Designing an antibody Fv against ribonuclease VapC

How does an antibody grip a surface that mixes greasy and charged groups? This site on ribonuclease VapC, made of helices and adjoining loops, sets leucines and a phenylalanine among glutamates, a lysine and an arginine. A binder has to cover the former without stranding the latter away from water. Every structure and outcome here is a computational prediction, and none has been measured.

Target sequence: MILVDTSVWIDHLRIEDRTLAGLLNSGVVICHPFIIGEIALGSLRNRRRVIDALQGLASLPSVDDATVLSFIEQLGLGGRGIGYVDAHLMTAAAKTAGTTIWTRDRRLRNVAHELSLATPDNLLT

Starting design: VH: QVQLVQSGAEVKKPGASVKVSCETSGYTFTDHGISWVRQAPGHGLEWMGWILPEFGFANYAQKLQGRVTMTTDTSTSTAYMELRSLRSDDTAVYYCARISVLTRTMDYWGQGTLVTVSS VL: DIQMTQSPSSVSASVGDRVTITCRASQGISNKLAWFQHKPGKAPKLLIYAASSLQSGVPSRFSGSGSGTDFTLTISSLQPEDFATYYCQQYYTERYTFGQGTRLEIK

The two are predicted to dock like this:
């Protein structure tokens, strides 16, 4: 399953991303409540419709803050330039076998790559 | 008192698999990662990978990717390392070590497990 | 992966000598460098972490220095029990690497 980060979703909502559309059609995209929250804070033309569509996708469960803080500590993620939402997404992916992260944020992609959590390029044609 | 106790020595044939255990005590097992390190005769230390028991999340040395699996059993506070498709150059002493949360390096080590691969 | 190169490969020294071992990383690793002592038939022992911090229970004759790419382990007055192989290890990335080792022999 591919967890598609907020950065990719925002680009897709502006101009359709053919890769993401293909992945959605193949049923391999998984969402997360915090991604929905981040998108909801953006400037959306059809906010309710977009949120409803995202809530229709399969979703990773939220991981509690104590577990995320433990993940940050055990992997030394402080000072890497990633945000707390990013840490939540990585922790959720790490706890869910077969889940990788697709992002266009360079800092998150670099950390995800180091942890073998980045979606392989051959899946992103 | 932190302690890591490994399973006993093993003799294997090429192509077989080996699974080494590392039973921990004296700390909360899920609070620390477990690293595996080996040393072949006449060679230096080689890092094999680590696992985070809380998350079931592992990272492996590139040269061993596809041949090694690290697992844990939190109910027994035990870590495991399985190496498959054994070759003669896999003959080594295998160590488990606890990763310190504070320093992020290997502070307590098991006694080592000799694995001999011979035809 | 980050390559760690130690120098010298081996050294012979007498009790009481000052011994210096160096370690060079193939890229900057800040202070994320540990030193280990390894004796035949025993598990490796952590001596130094964070380039210069002495691990609890390690004699004060051991010291470490350096940052970035160049690191040094110093034994200020060599003792008979210091006969061992010494390894540097980086933990800057999630894939740890060791130096090739420096064998210390006592004359």
């Amino acid at each position: 399953m591919i967890l598609v980060d907020t950065s990719v979703w925002i680009d897709h909502l502006r101009i359709e991303d053919r890769t993401l559309a293909g992945l959605l059609n193949s049923g391999v995209v998984i969402c997360h409540p915090f991604i929905i929250g981040e998108i909801a804070l953006g400037s959306l033309r059809n906010r309710r419709r977009v949120i409803d569509a995202l809530q229709g996708l399969a979703s990773l469960p939220s991981v509690d803050d104590a577990t995320v803080l433990s993940f940050i500590e055990q992997l030394g993620l402080g000072g890497r330039g990633i945000g707390y939402v990013d840490a939540h997404l990585m922790t959720a992916a790490a706890k869910t076998a077969g889940t990788t992260i697709w992002t266009r944020d360079r800092r998150l992609r670099n950390v995800a790559h180091e942890l073998s959590l980045a979606t392989p390029d051959n899946l992103l044609t | 008192q932190v302690q890591l106790v490994q399973s006993g020595a093993e003799v294997k044939k090429p192509g077989a698999s080996v699974k080494v255990s590392c039973e921990t005590s004296g700390y909360t097992f899920t609070d620390h990662g477990i690293s595996w390190v080996r040393q072949a005769p006449g060679h230096g230390l080689e890092w094999m990978g680590w696992i985070l028991p809380e998350f079931g999340f592992a990272n492996y040395a590139q040269k061993l990717q596809g041949r090694v699996t690290m697992t844990t059993d939190t109910s027994t506070s035990t870590a495991y390392m399985e190496l498959r498709s054994l070759r003669s150059d896999d003959t080594a002493v295998y160590y488990c070590a606890r990763i310190s949360v504070l320093t992020r390096t290997m502070d307590y080590w098991g006694q080592g497990t000799l694995v001999t691969v011979s035809s | 992966d980050i390559q760690m190169t130690q120098s010298p490969s081996s050294v012979s020294a007498s009790v009481g000598d000052r011994v210096t071992i160096t370690c060079r990383a193939s890229q900057g690793i800040s202070n994320k460098l540990a030193w280990f002592q390894h004796k035949p038939g025993k598990a490796p022992k952590l001596l130094i972490y964070a380039a210069s911090s002495l691990q609890s229970g390690v004699p004060s004759r051991f010291s470490g220095s350096g940052s970035g790419t160049d690191f040094t382990l110093t034994i200020s007055s060599l003792q008979p029990e210091d006969f061992a192989t010494y390894y540097c290890q980086q933990y800057y990335t999630e894939r740890y690497t060791f130096g090739q080792g420096t064998r210390l022999e006592i004359k």

Numbering runs sequentially along each chain. Binder residues are marked heavy or light, and all others belong to the target. Each variant is compared with the parent, the best design up to that point.

1. Light Glu94 forms a salt bridge with Arg80 and lies against Leu115. What follows from changing light glutamate 94 to glutamine? The result is a predicted gain, and this variant becomes the parent. The salt bridge goes, but the glutamine hydrogen-bonds to the Leu75 backbone, makes a backbone hydrogen bond with Glu114, and touches both residues and Leu115. Heavy Asn59 and light Thr93 also join the interface. A neutral amide, able to donate hydrogen bonds, probably suits a spot between leucines and an acid better than a carboxylate does.

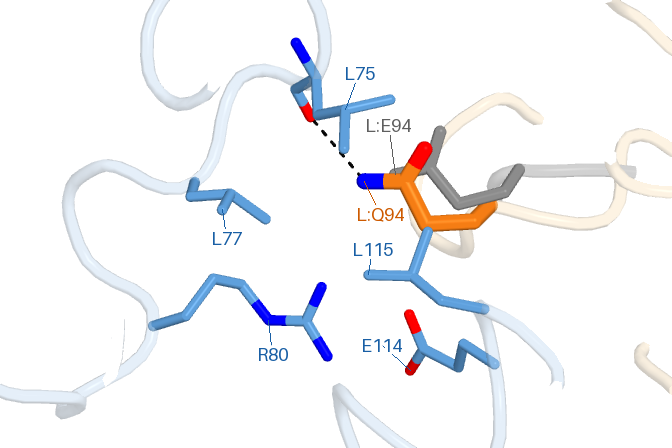
Light glutamate 94 to glutamine, with the old side chain gray, the new one orange, and target Leu75, Leu77, Arg80, Glu114 and Leu115 blue. These views use one predicted model apiece and draw its polar contacts as dashes; the discussion ignores those that don't recur across predictions.

2. Heavy Phe57 rests against Ala94, Leu115 and Leu117. How does heavy phenylalanine 57 to threonine fare? It scores far below the parent, and no reliable binding arrangement emerges. Threonine is probably too short to cover this hydrophobic patch.

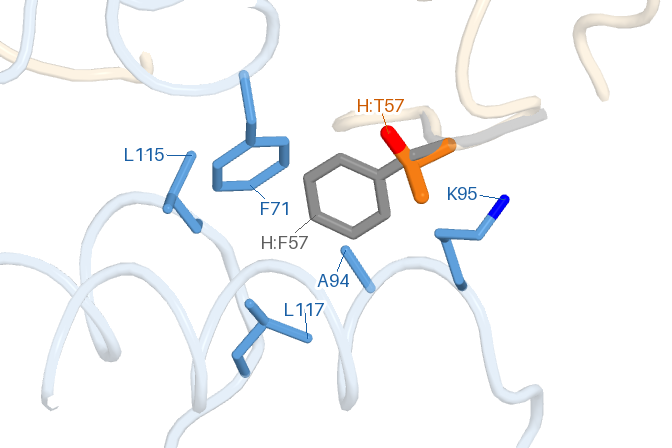
Heavy phenylalanine 57 to threonine, laid onto the parent's pose, with target Phe71, Ala94, Lys95, Leu115 and Leu117.

3. Heavy Gly33 only grazes Gln74. What does heavy glycine 33 to histidine do? A large predicted loss follows, with the Fv's placement left uncertain. There may be no room for a ring here, or the loop may need glycine's backbone freedom.

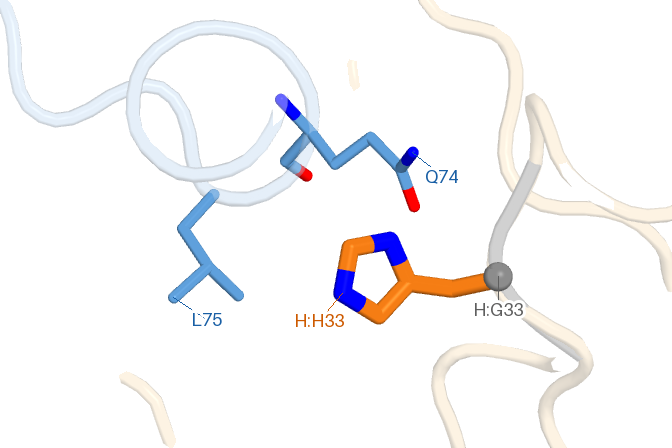
Heavy glycine 33 to histidine, laid onto the parent's pose, with target Gln74 and Leu75.

4. Light Tyr92 has marginal contact with Arg80. What comes of light tyrosine 92 to histidine? The variant scores about level with the parent, which is retained. Histidine is just as distant from Arg80, suggesting that neither ring contributes much. Heavy Arg104 loses a hydrogen bond to the Leu75 backbone at no evident cost.

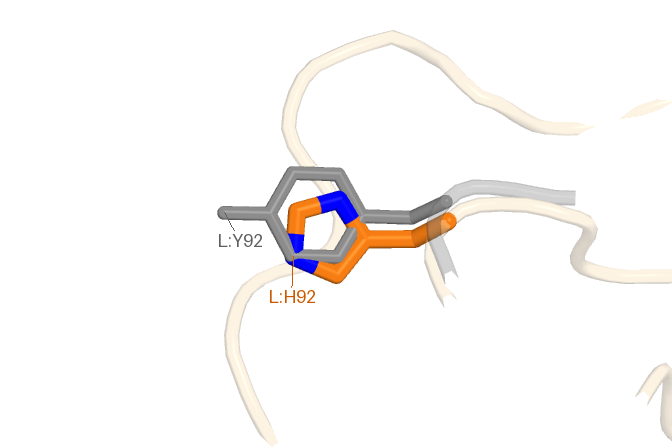
Light tyrosine 92 to histidine, with no target residue near enough to draw.

5. Light Arg95 hydrogen-bonds to Ser116. How does the complex respond to light arginine 95 to tyrosine? The change is predicted to destabilize it greatly, and the model settles on no trustworthy pose. A rigid, neutral ring plausibly cannot replace a flexible cation near Ser116 and the acidic Glu114.

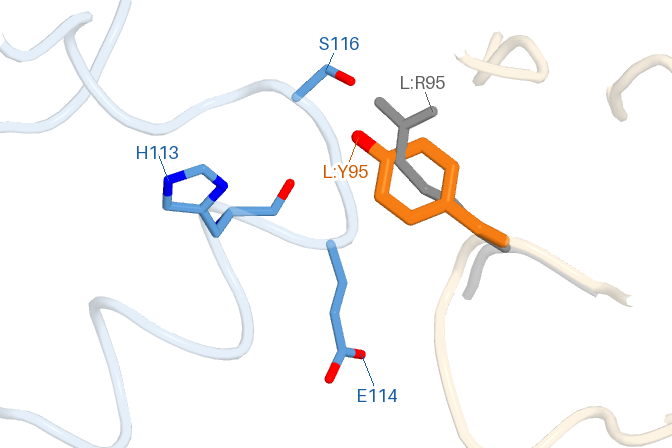
Light arginine 95 to tyrosine, laid onto the parent's pose, with target His113, Glu114 and Ser116.

6. Heavy Leu52 sits against Leu75. What is the effect of heavy leucine 52 to proline? It is expected to hurt badly, and the docking becomes uncertain. Proline has less reach and constrains the backbone, so it may both give up the leucine contact and distort CDR-H2.

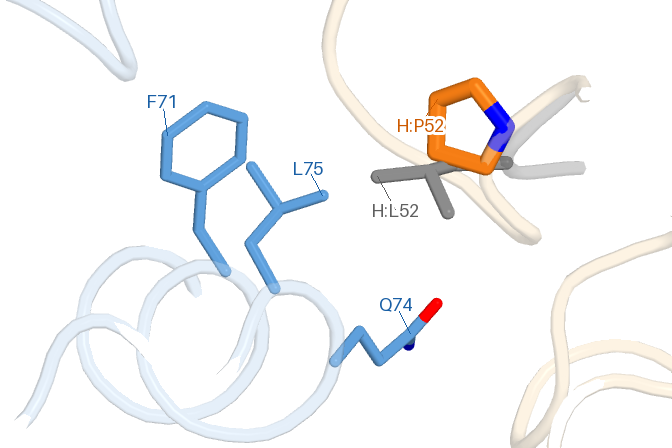
Heavy leucine 52 to proline, laid onto the parent's pose, with target Phe71, Gln74 and Leu75.

7. Heavy Thr105 has no consistent target contact, light Tyr92 skims Arg80, and light Gln94 engages Leu75, Glu114 and Leu115. What happens with heavy threonine 105 to glycine, light tyrosine 92 to serine and light glutamine 94 to glutamate together? The combination scores below the parent and is dropped. Heavy Gly105 stays clear of the target, and light Ser92 makes a backbone hydrogen bond with Arg80. Light Glu94 regains the salt bridge but loses the glutamine's hydrogen bonds and puts negative charge near Glu114. Repulsion there would agree with the first variant, though the three changes cannot be separated.

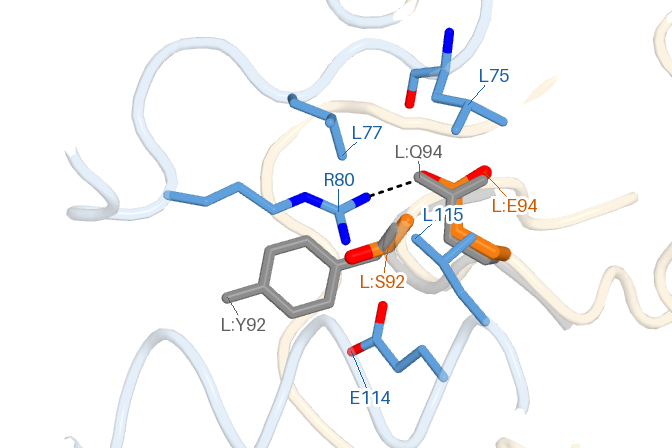
Light glutamine 94 to glutamate and light tyrosine 92 to serine, with target Leu75, Leu77, Arg80, Glu114 and Leu115.

8. Heavy Glu54 hydrogen-bonds to Ser70 and Gln74. Where does heavy glutamate 54 to proline leave the design? It falls far below the parent, without a dependable predicted complex. Proline's side chain can make neither bond, and it might also displace heavy Phe55, which covers a broad stretch of the target.

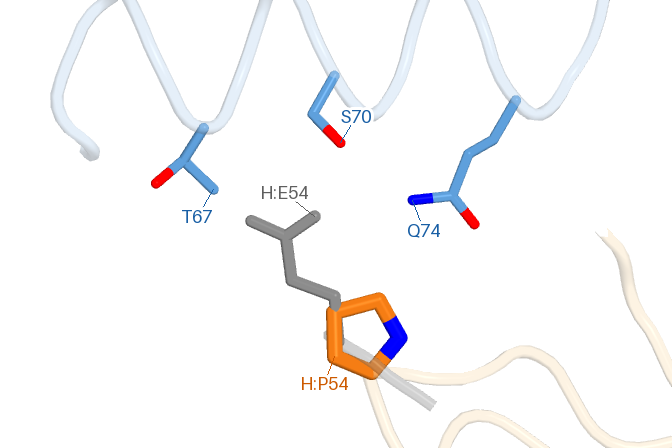
Heavy glutamate 54 to proline, with target Thr67, Ser70 and Gln74.

9. Heavy Arg104 hydrogen-bonds to the Leu75 backbone and leans on Gly76. What about heavy arginine 104 to glutamine? This change is predicted to stabilize the complex and is carried forward. The glutamine only brushes Gly76, while light Tyr92 gains a backbone hydrogen bond with Arg80. These contacts do not clearly explain the gain, although a neutral amide may be cheaper to shield from water than a charge.

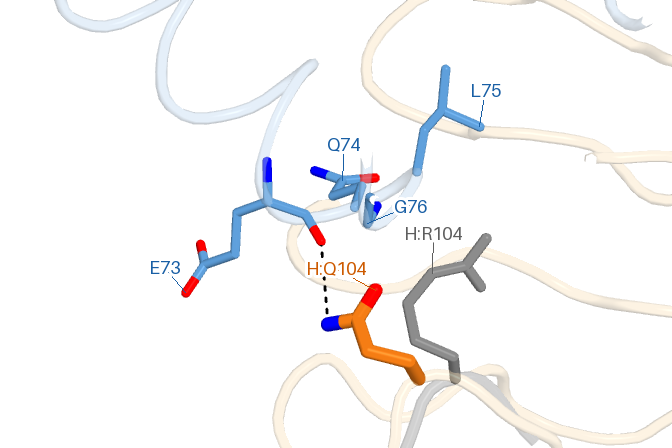
Heavy arginine 104 to glutamine, with target Glu73, Gln74, Leu75 and Gly76.

10. In this parent, heavy Leu52 contacts both Phe71 and Leu75. How does heavy leucine 52 to phenylalanine compare? The predicted loss is large, and no convincing pose is found. Since proline also fares badly, the position seems to need leucine's particular size and shape, with hydrophobicity alone being insufficient.

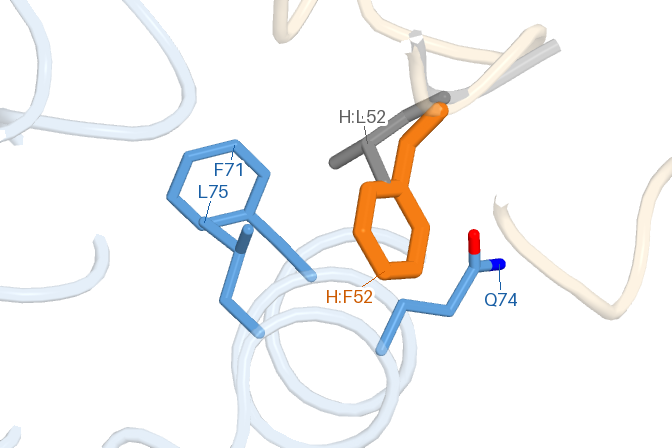
Heavy leucine 52 to phenylalanine, laid onto the parent's pose, with target Phe71, Gln74 and Leu75.

11. Heavy Phe57 now touches Phe71, Ala94, Leu115 and Leu117. What results from heavy phenylalanine 57 to histidine? It is expected to help, and the variant takes over as parent. Histidine keeps the Ala94 and Leu117 contacts, lets go of Phe71, and hydrogen-bonds to the Leu115 backbone. Elsewhere, heavy Asp31 gains a backbone hydrogen bond with Gln74, while heavy Leu52 parts from Phe71 and light Tyr92 loses its bond to Arg80. Histidine probably supplies the flat cover that threonine lacks and a polar atom that phenylalanine lacks.

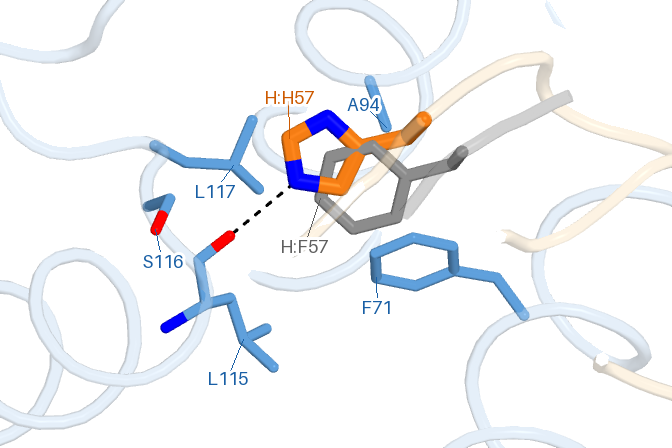
Heavy phenylalanine 57 to histidine, with target Phe71, Ala94, Leu115, Ser116 and Leu117.

12. Heavy Asn59 touches Leu115 and hydrogen-bonds to Ser116 and the Glu114 backbone. What does heavy asparagine 59 to methionine bring? It brings a predicted loss, so the parent stands. Methionine keeps only the Leu115 contact. Heavy Glu54 and light Arg95 gain hydrogen bonds, but heavy Trp50 loses touch with Leu115, and light Thr93 and Gln94 give up interactions with Glu114. The small amide likely organizes a polar network that methionine cannot.

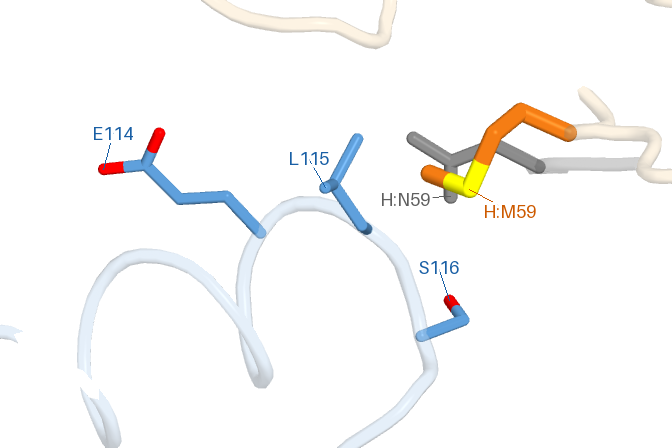
Heavy asparagine 59 to methionine, with target Glu114, Leu115 and Ser116.

13. Heavy His32 lies at the edge of contact with Gln74. How does heavy histidine 32 to leucine turn out? The prediction is essentially unchanged, and the parent is kept. Leucine is equally peripheral, which probably explains the tie, even though heavy Gln104 loses the hydrogen bonds it makes in this parent to the Glu73 and Gly76 backbones.

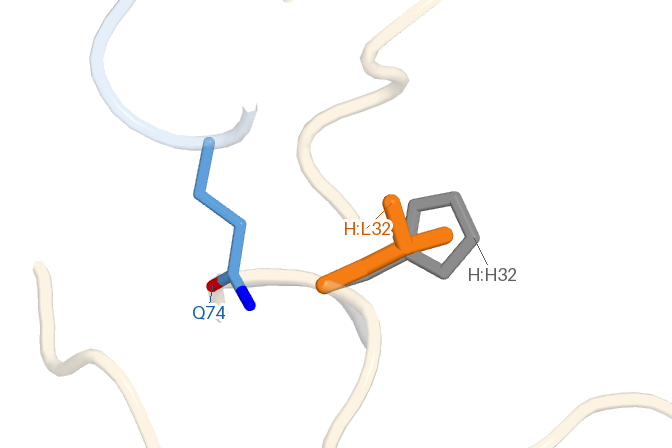
Heavy histidine 32 to leucine, with target Gln74.

14. Heavy Asp31 has a backbone hydrogen bond with Gln74, heavy Trp50 contacts Leu75 and Leu115, and light Arg95 lies against Glu114. What is the joint effect of heavy aspartate 31 to serine, heavy tryptophan 50 to phenylalanine and light arginine 95 to lysine? The variant scores above the parent, and all three changes are kept. Heavy Ser31 hardly reaches Gln74, and heavy Phe50 retains only Leu75. Light Lys95 stays against Glu114 and hydrogen-bonds to its backbone and to Ser116. Unlike tyrosine, lysine preserves a flexible cation, which may contribute, but no single change can be credited.

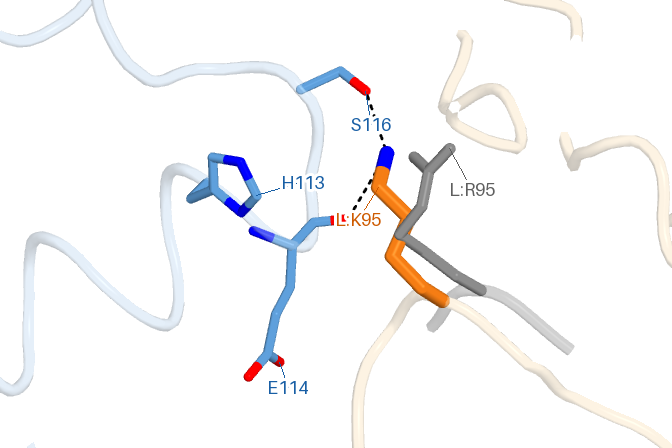
Light arginine 95 to lysine, with target His113, Glu114 and Ser116.

That variant is the best overall, with a confidently modelled interface and a large predicted gain over the start. It carries heavy Ser31, Phe50, His57 and Gln104, and light Gln94 and Lys95.

Final design: VH: QVQLVQSGAEVKKPGASVKVSCETSGYTFTSHGISWVRQAPGHGLEWMGFILPEFGHANYAQKLQGRVTMTTDTSTSTAYMELRSLRSDDTAVYYCARISVLTQTMDYWGQGTLVTVSS VL: DIQMTQSPSSVSASVGDRVTITCRASQGISNKLAWFQHKPGKAPKLLIYAASSLQSGVPSRFSGSGSGTDFTLTISSLQPEDFATYYCQQYYTQKYTFGQGTRLEIK

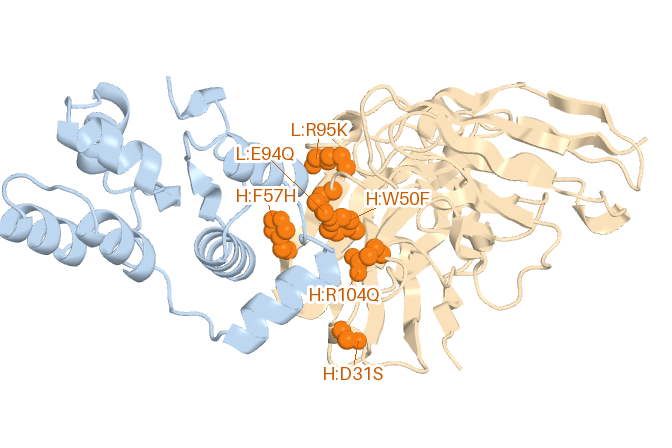
The whole final complex, with the target pale blue, the binder pale orange, and side chains that differ from the start as orange spheres.

The predictions favor a hydrophobic center with well-placed hydrogen bonds around it. Heavy Phe50 and Leu52 cover Leu75, and heavy Phe55, never varied, spans Thr67, Ser70, Phe71, Thr91 and Lys95. Heavy 57 does best with a polar ring over Ala94 and Leu117, and heavy Glu54 supplies hydrogen bonds to Ser70 and Gln74. The stretch from Glu114 to Ser116 favors donors: amides at heavy 59 and light 94, and a flexible cation at light 95. Glutamine is preferred to arginine at heavy 104, while heavy 32 and light 92 appear more tolerant.

The predictions argue against proline at heavy 52 or 54, bulky rings at heavy 33, heavy 52 or light 95, a short side chain at heavy 57, and methionine at heavy 59. They also disfavor an acid at light 94, even one that forms a salt bridge with Arg80.